Minibinder recognition of phosphinothricin acetyltransferase from Weissella soli

Target sequence: MTIRLATKADIPVMMDIYNQAVVRQGITADLTPKTLANREAWFAEHENDEQHPLFAYVNEAGMVVGYGYLGSFIDREGYDQVAELSYYFDHAAQGQGYGTKMVDWLINKALDLHYRKLIAIVAAGNVPSGKILSKFEFTLKGLLPEVMYTGAQFVDVEYWYLDISDRIWD

Starting binder sequence: MTEEEKEEELAFIEQVSRFLKEQAEVLIKEYPDDPELLKGYMRAYYNIIKNNYKKRPDSELLKDFKELYKKVMQ

The predicted pose of the binder on its target:
């Protein structure tokens, strides 16, 4: 198992993985699958921004089975030391502990980049993500009732919070 | 798995794979001047679709995609 920076060659599989979440509903706020052009633009934003790295999760067979990244929480200067943490895994790779390893990796990269706080934004009903985040001492700090339309219903959105400012050490 | 769960998983696989095939068709039309990128992306799409149908190798969508893939890779 290897976690590495994503490359342009990974865009088709990352697009596929993301679109699985879109089609399943209730995981992401996007309602229609994203095109290759859309994902190429998205990849370029991460590739050109060392503060928001994008990583591919490669299994033992050499296949990309997931990805994760640090993104902007709120694009205002006062939030520059806060990152949003996100990750997605292929449907056949879920439930195997890969999300736990990705969150651990992203926390360590956030420390390397001198972030003070991490936020994860999770649709209610995405129970596996909440369990993973709890393992790393994220706590639920906010809940917005029924703000996200899934294509079938409105669901709550949860804001999970981790303070890493006391872990910055060297 | 129940029969209902198997049917739902097949419908999910069909929906995702059909979208991939559609994106491959767009890719062919829009990137005629970048054969290395086109072939690399087509290879990735083919690998994803083959894996989706590894238990159903005679799927019509996989067969149709294989024909499209052969045309691009020749």
């Amino acid at each position: 198992m290897t976690i590495r920076l994503a490359t342009k060659a990974d865009i088709p599989v990352m697009m596929d993985i993301y679109n699985q979440a879109v089609v399943r509903q209730g995981i992401t706020a996007d309602l229609t699958p994203k095109t290759l052009a859309n994902r190429e633009a998205w990849f370029a934003e991460h590739e050109n921004d060392e503060q928001h790295p994008l990583f591919a999760y490669v299994n033992e067979a050499g296949m990309v089975v997931g990805y994760g990244y640090l993104g902007s929480f709120i694009d205002r200067e006062g939030y520059d030391q806060v990152a949003e943490l996100s990750y997605y895994f292929d449907h056949a790779a879920q439930g195997q502990g890969y999300g736990t390893k990705m969150v651990d990796w992203l926390i360590n990269k956030a420390l390397d980049l001198h972030y003070r706080k991490l936020i994860a934004i999770v649709a209610a009903g995405n129970v596996p993500s909440g369990k993973i985040l709890s393992k790393f001492e994220f706590t639920l700090k906010g809940l917005l009732p029924e703000v996200m339309y899934t294509g079938a219903q409105f669901v709550d959105v949860e804001y999970w919070y981790l303070d890493i400012s006391d872990r910055i050490w060297d | 798995m129940t029969e209902e769960e198997k049917e739902e998983e097949l419908a999910f696989i069909e929906q995702v794979s059909r979208f991939l095939k559609e994106q491959a068709e767009v890719l062919i039309k829009e990137y005629p001047d970048d054969p290395e990128l086109l072939k690399g992306y087509m290879r990735a799409y083919y690998n994803i679709i083959k894996n989706n149908y590894k238990k159903r190798p005679d799927s019509e969508l996989l067969k149709d995609f294989k024909e499209l893939y052969k045309k691009v890779m020749q």

All structures and outcomes below were computed, and none was tested by experiment.

Round 1. Tyr45Val, in the binder's second helix, was a predicted setback against the starting design, which served as the reference. The mutation traded a large aromatic side chain for a small branched one. Neither version had a reliable placement on the target, so contacts could not explain the loss.

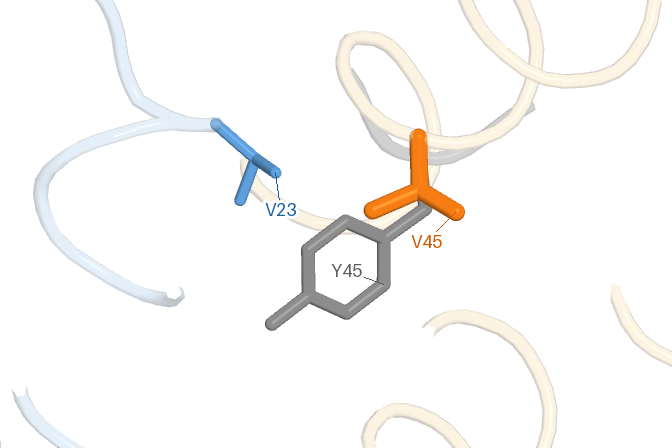
Tyr45Val and target Val23, with the old binder laid onto the new pose, the old side chain in gray, the new one in orange and the target in blue. The close-ups each come from a single predicted structure, whose polar contacts are dashed; the discussion ignores those that don't recur across predictions.

Round 2. The variant with Gln23Tyr in the first helix and Asn51Val in the second performed worse than the reference in the prediction. Two polar amides gave way to more hydrophobic groups, but the binding mode remained uncertain. The starting design was kept.

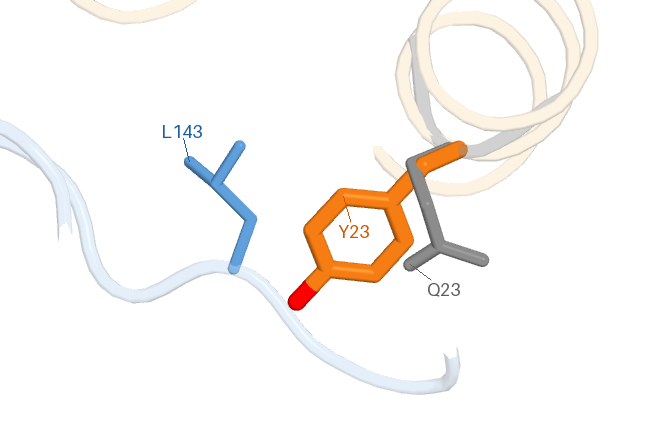
Gln23Tyr and target Leu143, with the old binder laid onto the new pose.

Round 3. The predicted affinity conferred by Phe12Asn and Tyr45Val trailed that of the reference. Each helix of the pair lost an aromatic ring, and again no dependable pose emerged to interpret. Both mutations were dropped.

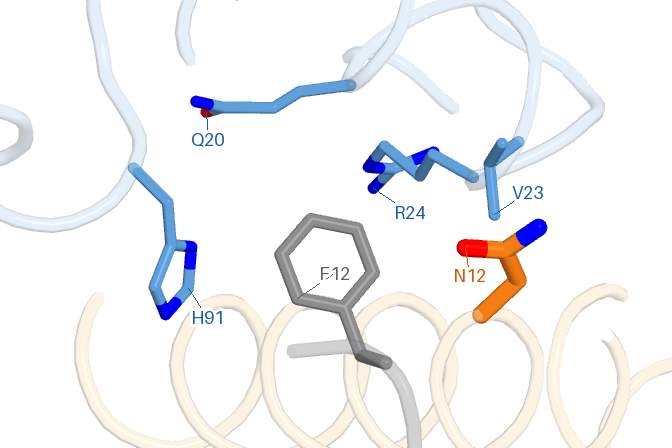
Phe12Asn with target Gln20, Val23, Arg24 and His91.

Round 4. Asn52His, in the second helix, was a probable improvement, and a large one. The binder now took up a defined pose, with His52 hydrogen-bonded to target Asp16. An imidazole reaches farther than an asparagine amide and can donate a hydrogen bond to a carboxylate, which may have helped anchor the helix. This single mutation produced the new reference.

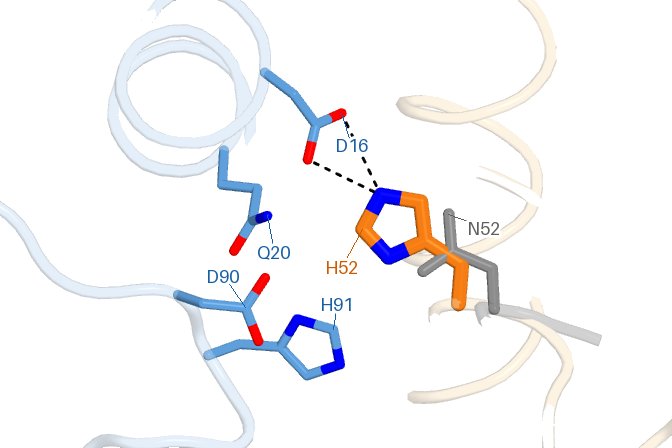
Asn52His with target Asp16, Gln20, Asp90 and His91.

Round 5. Val26Ile and Tyr45Phe together were predicted to favor binding. Position 26, in the first helix, had no lasting contact with the target in either form. Phe45 rested against target Pro12 and Met15 as the tyrosine had, and binder Gln23 gained a hydrogen bond to the backbone of target Leu36. Removing a hydroxyl plausibly suited these nonpolar neighbors, although the mutations were not tested apart. Both were carried forward.

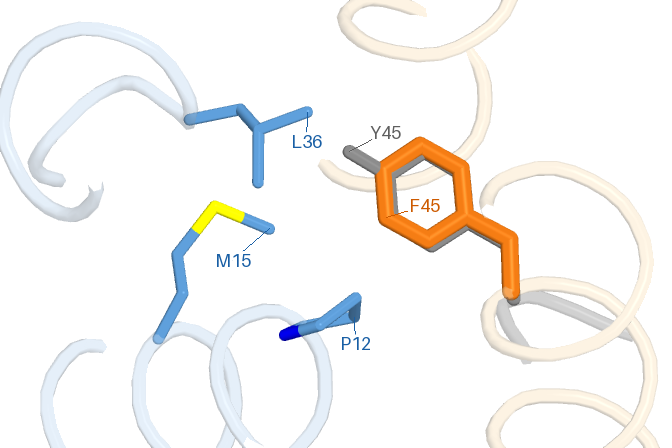
Tyr45Phe with target Pro12, Met15 and Leu36.

Round 6. Leu20Val, Gly40Met and Lys55Leu amounted to a predicted improvement. Position 20, in the first helix, stayed against target Asp16, while loop position 55 remained out of steady contact. In the second helix, Met40 reached target Lys8 and Ala9, which the glycine had not engaged. Binder Tyr41 also met target Glu40, while binder Phe45 left target Met15. The added packing, and methionine's greater helix propensity, may have contributed. All three mutations entered the reference.

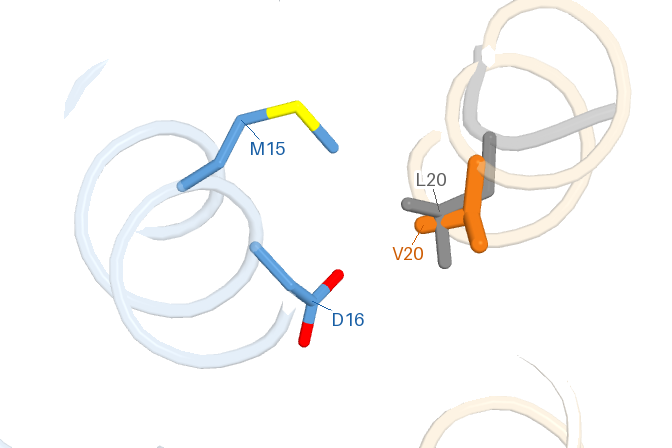
Leu20Val with target Met15 and Asp16.

Round 7. With Phe12Lys and Phe45Tyr, the binder was predicted to perform far worse than the reference. Phe12, in the first helix, had lain against target Gln20, Val23, Arg24 and His91. Lysine gained a hydrogen bond to the Val23 backbone but gave up Gln20 and His91, and brought a positive charge beside Arg24. Tyr45 kept target Pro12 but lost Leu36, and binder Met40 and Asn51 parted from target Lys8 and Met63, respectively. The new hydrogen bond apparently did not repay the lost packing, and the pair was discarded.

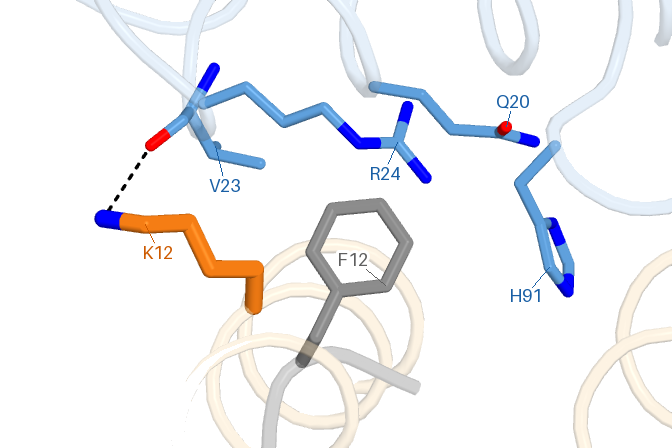
Phe12Lys with target Gln20, Val23, Arg24 and His91.

Round 8. The modelled affinity of the Gln15Arg, Leu37Ile and Ala44Ile variant fell far below that of the reference. Position 15 still touched target Val23, and position 44 target Pro12, while position 37 lost a marginal contact with target Lys8. Binder Met40 came away from target Lys8 and Ala9, and binder Tyr41 from target Glu40. The bulkier Ile44 may have propped this part of the second helix off the surface, but its effect was not isolated. None was retained.

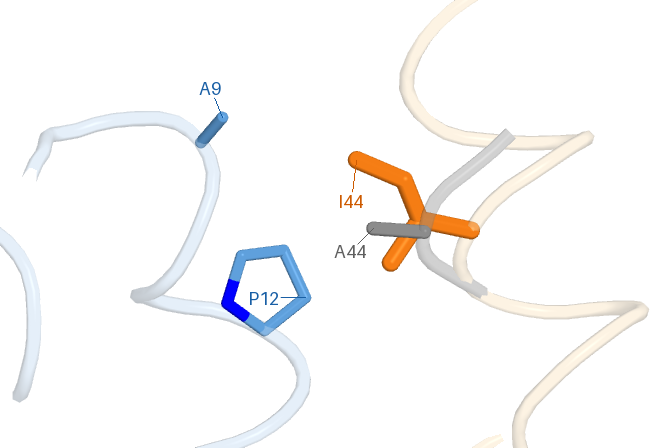
Ala44Ile with target Ala9 and Pro12.

Round 9. Ile48Arg with the loop mutation Lys54Tyr was a probable impairment, and a severe one. Ile48, in the second helix, had covered target Pro12, Val13 and Asp16. Arginine formed salt bridges with target Asp16 and Asp90 but relinquished Pro12, and position 54 had no persistent contact before or after. Binder Phe19 and Phe45 picked up target Met15. Placing a charge on a partly nonpolar patch may have cost more than the ion pairs returned. The reference stood.

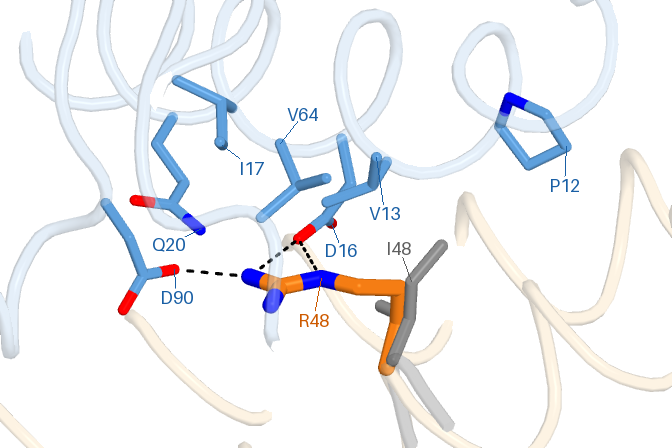
Ile48Arg with target Pro12, Val13, Asp16, Asp90 and nearby residues.

Round 10. Gln23Glu, Leu27Phe and Tyr31Arg had a neutral influence on predicted binding. Glu23 reproduced the glutamine's contacts with target Met15 and Thr35 and the hydrogen bond to the Leu36 backbone. Phe27, farther along the first helix, leaned on target Leu36 as the leucine had. In the loop, Arg31 turned a glancing contact with target Glu40 into a salt bridge, possibly too exposed to water to add much. The set was not adopted.

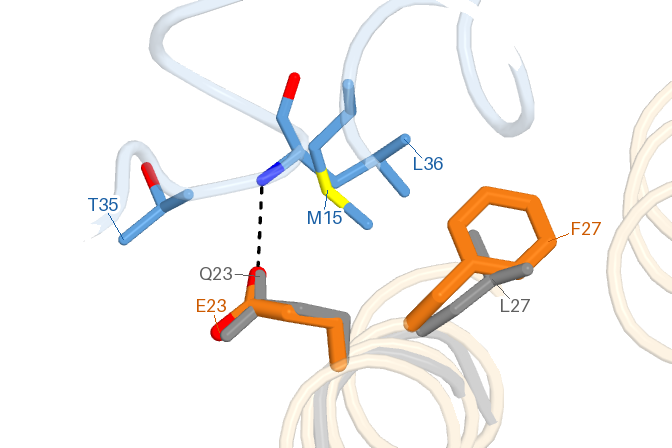
Gln23Glu and Leu27Phe with target Met15, Thr35 and Leu36.

Round 11. Met40Ile and Glu67Lys were, by computation, a neutral change. The shorter isoleucine kept target Ala9 but no longer reached Lys8, suggesting that this particular contact was dispensable. The charge reversal at position 67, in the third helix, involved no stable target contact. The reference was unchanged.

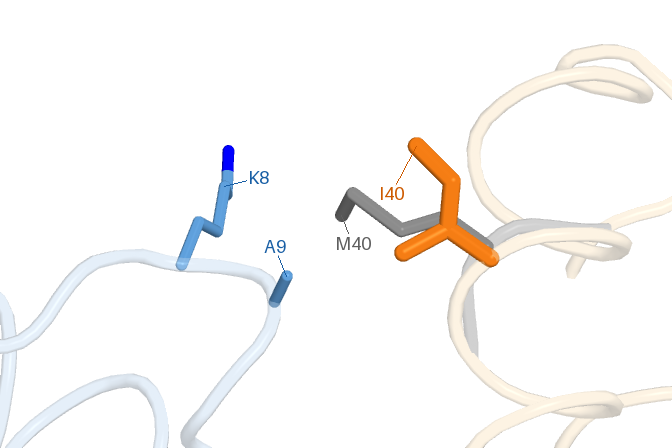
Met40Ile with target Lys8 and Ala9.

Round 12. Against the target, the Phe12Asn, Gln15Ile and Ile48His variant was predicted to perform much worse than the reference. The binder no longer had a reliable pose. The original residues had engaged the target around Val23 and around Pro12, so polar replacements at positions 12 and 48 may have weakened both helices' footing at once. The variant was rejected.

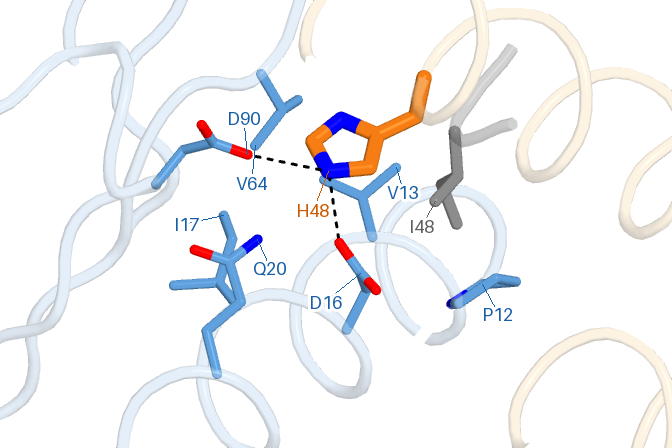
Ile48His with target Pro12, Val13, Asp16 and nearby residues.

Round 13. The expected affinity with Phe12Met, Val20Ile and Phe45Leu roughly equaled that of the reference. Met12 preserved all of the phenylalanine's partners, Ile20 stayed on target Asp16, and Leu45 held target Pro12 while losing Leu36. Binder Glu9 and Val16 gained contacts with target His91 and Asn19, respectively. Aliphatic side chains thus seemed able to stand in for both rings, but the reference was kept.

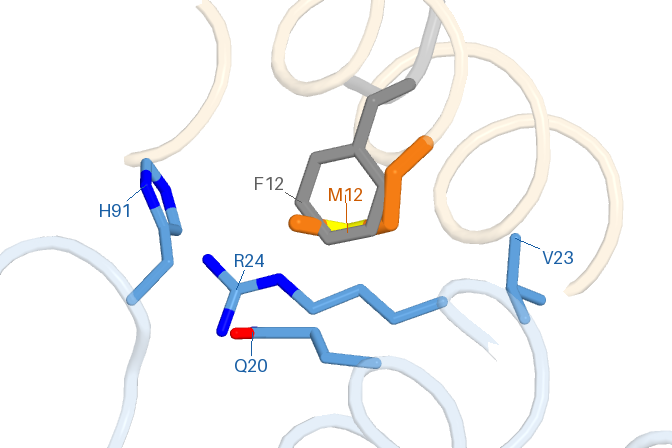
Phe12Met with target Gln20, Val23, Arg24 and His91.

Round 14. Ile13Val, Val20Leu and Phe45Tyr brought a probable impairment of large size. Position 13 still only grazed target His91, and position 20 still met target Asp16. Tyr45 exchanged target Leu36 for Met15. Since Leu45 had also lost Leu36 without an overall penalty, the contacts explained little. The hydroxyl, present in round 7 too, was a possible but unproven cause. These mutations were set aside.

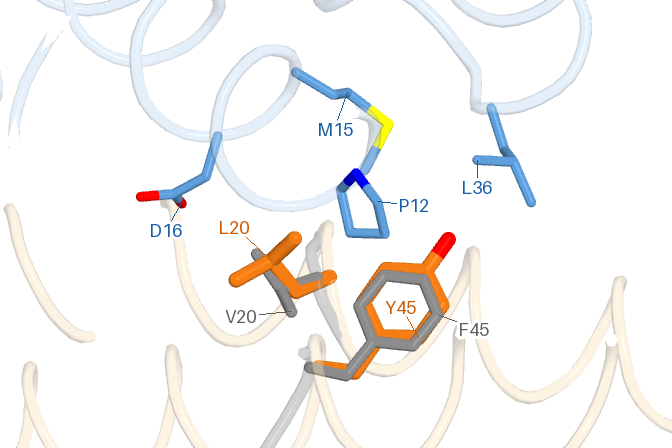
Phe45Tyr and Val20Leu with target Pro12, Met15, Asp16 and Leu36.

Round 15. Glu9Asp, Phe45His and Ile48Thr were predicted to disfavor binding strongly. Asp9 hydrogen-bonded to target His91, both His45 and Thr48 to target Asp16, and binder His52 gained a bond to target Asp90. However, position 45 lost target Leu36, and position 48 lost target Pro12 and Val13. In the first helix, Val16 left target Val23, and Phe19 moved from target Lys34 and Thr35 toward Asn19. Hydrogen bonds, which must compete with water, appeared a poor exchange for nonpolar packing. The reference remained.

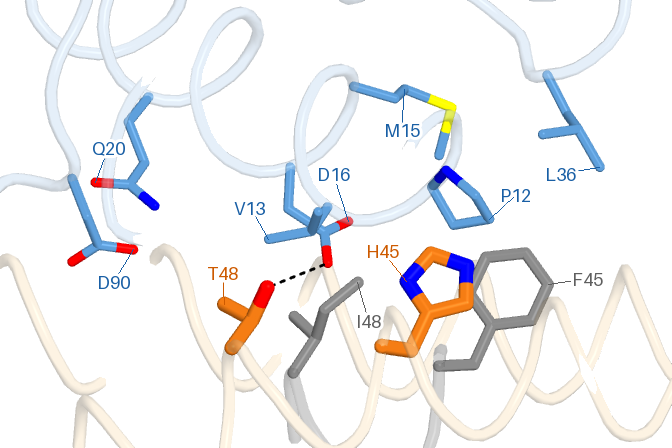
Ile48Thr and Phe45His with target Pro12, Val13, Asp16, Leu36 and nearby residues.

Round 16. Phe12Gln and Lys54Arg made a neutral change in the prediction. Gln12 retained target Val23 and Arg24 but not Gln20 or His91, while Arg54 brushed target His91 and Ala92. Binder Glu9, Val16 and Phe19 gained target His91, Asn19 and Met15, respectively, perhaps in compensation. Position 12 could therefore accept a polar residue, so the contacts it lost in round 7 were unlikely to explain that result alone. Neither mutation was carried forward.

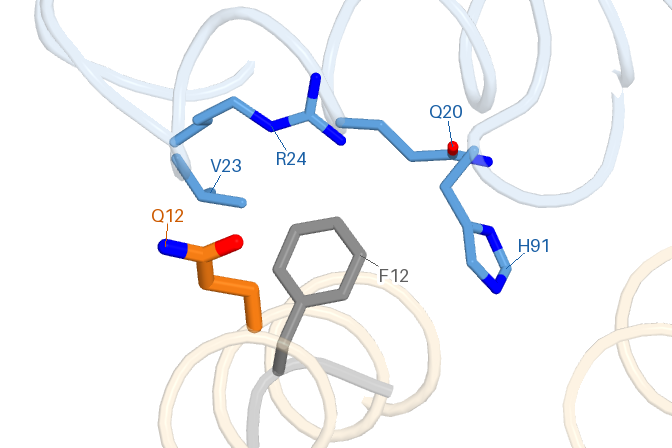
Phe12Gln with target Gln20, Val23, Arg24 and His91.

Round 17. The Val16His and Gln23His variant was predicted to perform far worse than the reference. His16 kept target Gln20 and Val23 and added Asn19. His23 touched target Met15, Thr35 and Leu36 but lacked the hydrogen bond to the Leu36 backbone. Between them, binder Phe19 lost target Lys34 and Thr35. The rigid rings may have displaced the first helix from this target loop, and the variant was discarded.

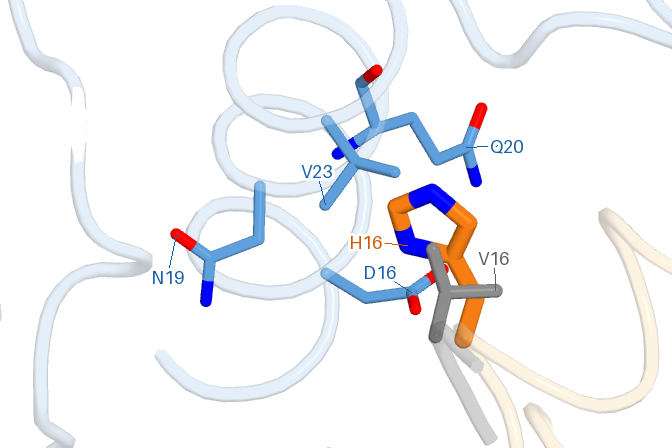
Val16His with target Asp16, Asn19, Gln20 and Val23.

The best design was that of round 6, carrying Leu20Val, Val26Ile, Gly40Met, Tyr45Phe, Asn52His and Lys55Leu. It was predicted to bind far better than the starting design, through a confidently modelled interface.

Final binder sequence: MTEEEKEEELAFIEQVSRFVKEQAEILIKEYPDDPELLKMYMRAFYNIIKNHYKLRPDSELLKDFKELYKKVMQ

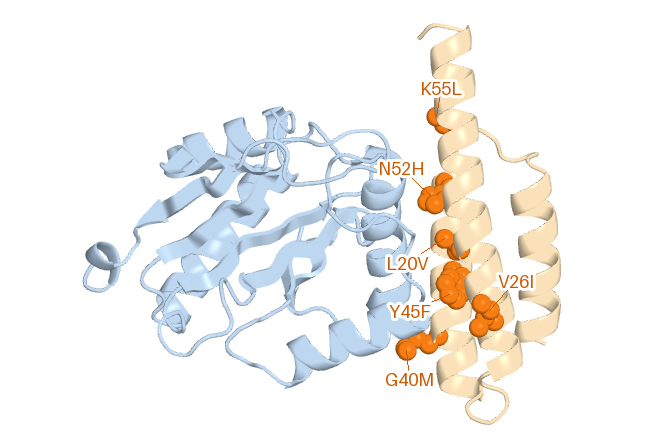
The final complex, with the target in pale blue, the binder in pale orange and the side chains that differ from the start as orange spheres.

The predictions favored two helices with largely nonpolar contact faces and a few well-placed hydrogen bonds. On the binder's second helix, His52 paired with target Asp16 and was the only gain traced to a single mutation. Ile48, a small Ala44 and Phe or Leu at position 45 covered the patch around target Pro12. Met or Ile at position 40 met target Ala9, Tyr41 hydrogen-bonded to target Glu40, and Asn51 rested on target Met63.

On the first helix, Phe12, Gln15 and Val16 surrounded target Val23, with Met or Gln tolerated at position 12. Phe19 lay along the target loop from Pro33 to Thr35, and Val or Ile at position 20 met target Asp16. Gln or Glu at position 23 bonded to the backbone of target Leu36, whose neighbor across the interface at position 27 could be Leu or Phe.

The predictions disfavored variants with polar or charged residues at binder position 48, Tyr or His at 45, Ile at 44, Lys or Asn at 12, or His at 16 and 23, although these were all tested alongside other mutations. Extra salt bridges and hydrogen bonds brought no predicted benefit where they came at the expense of packing around target Pro12.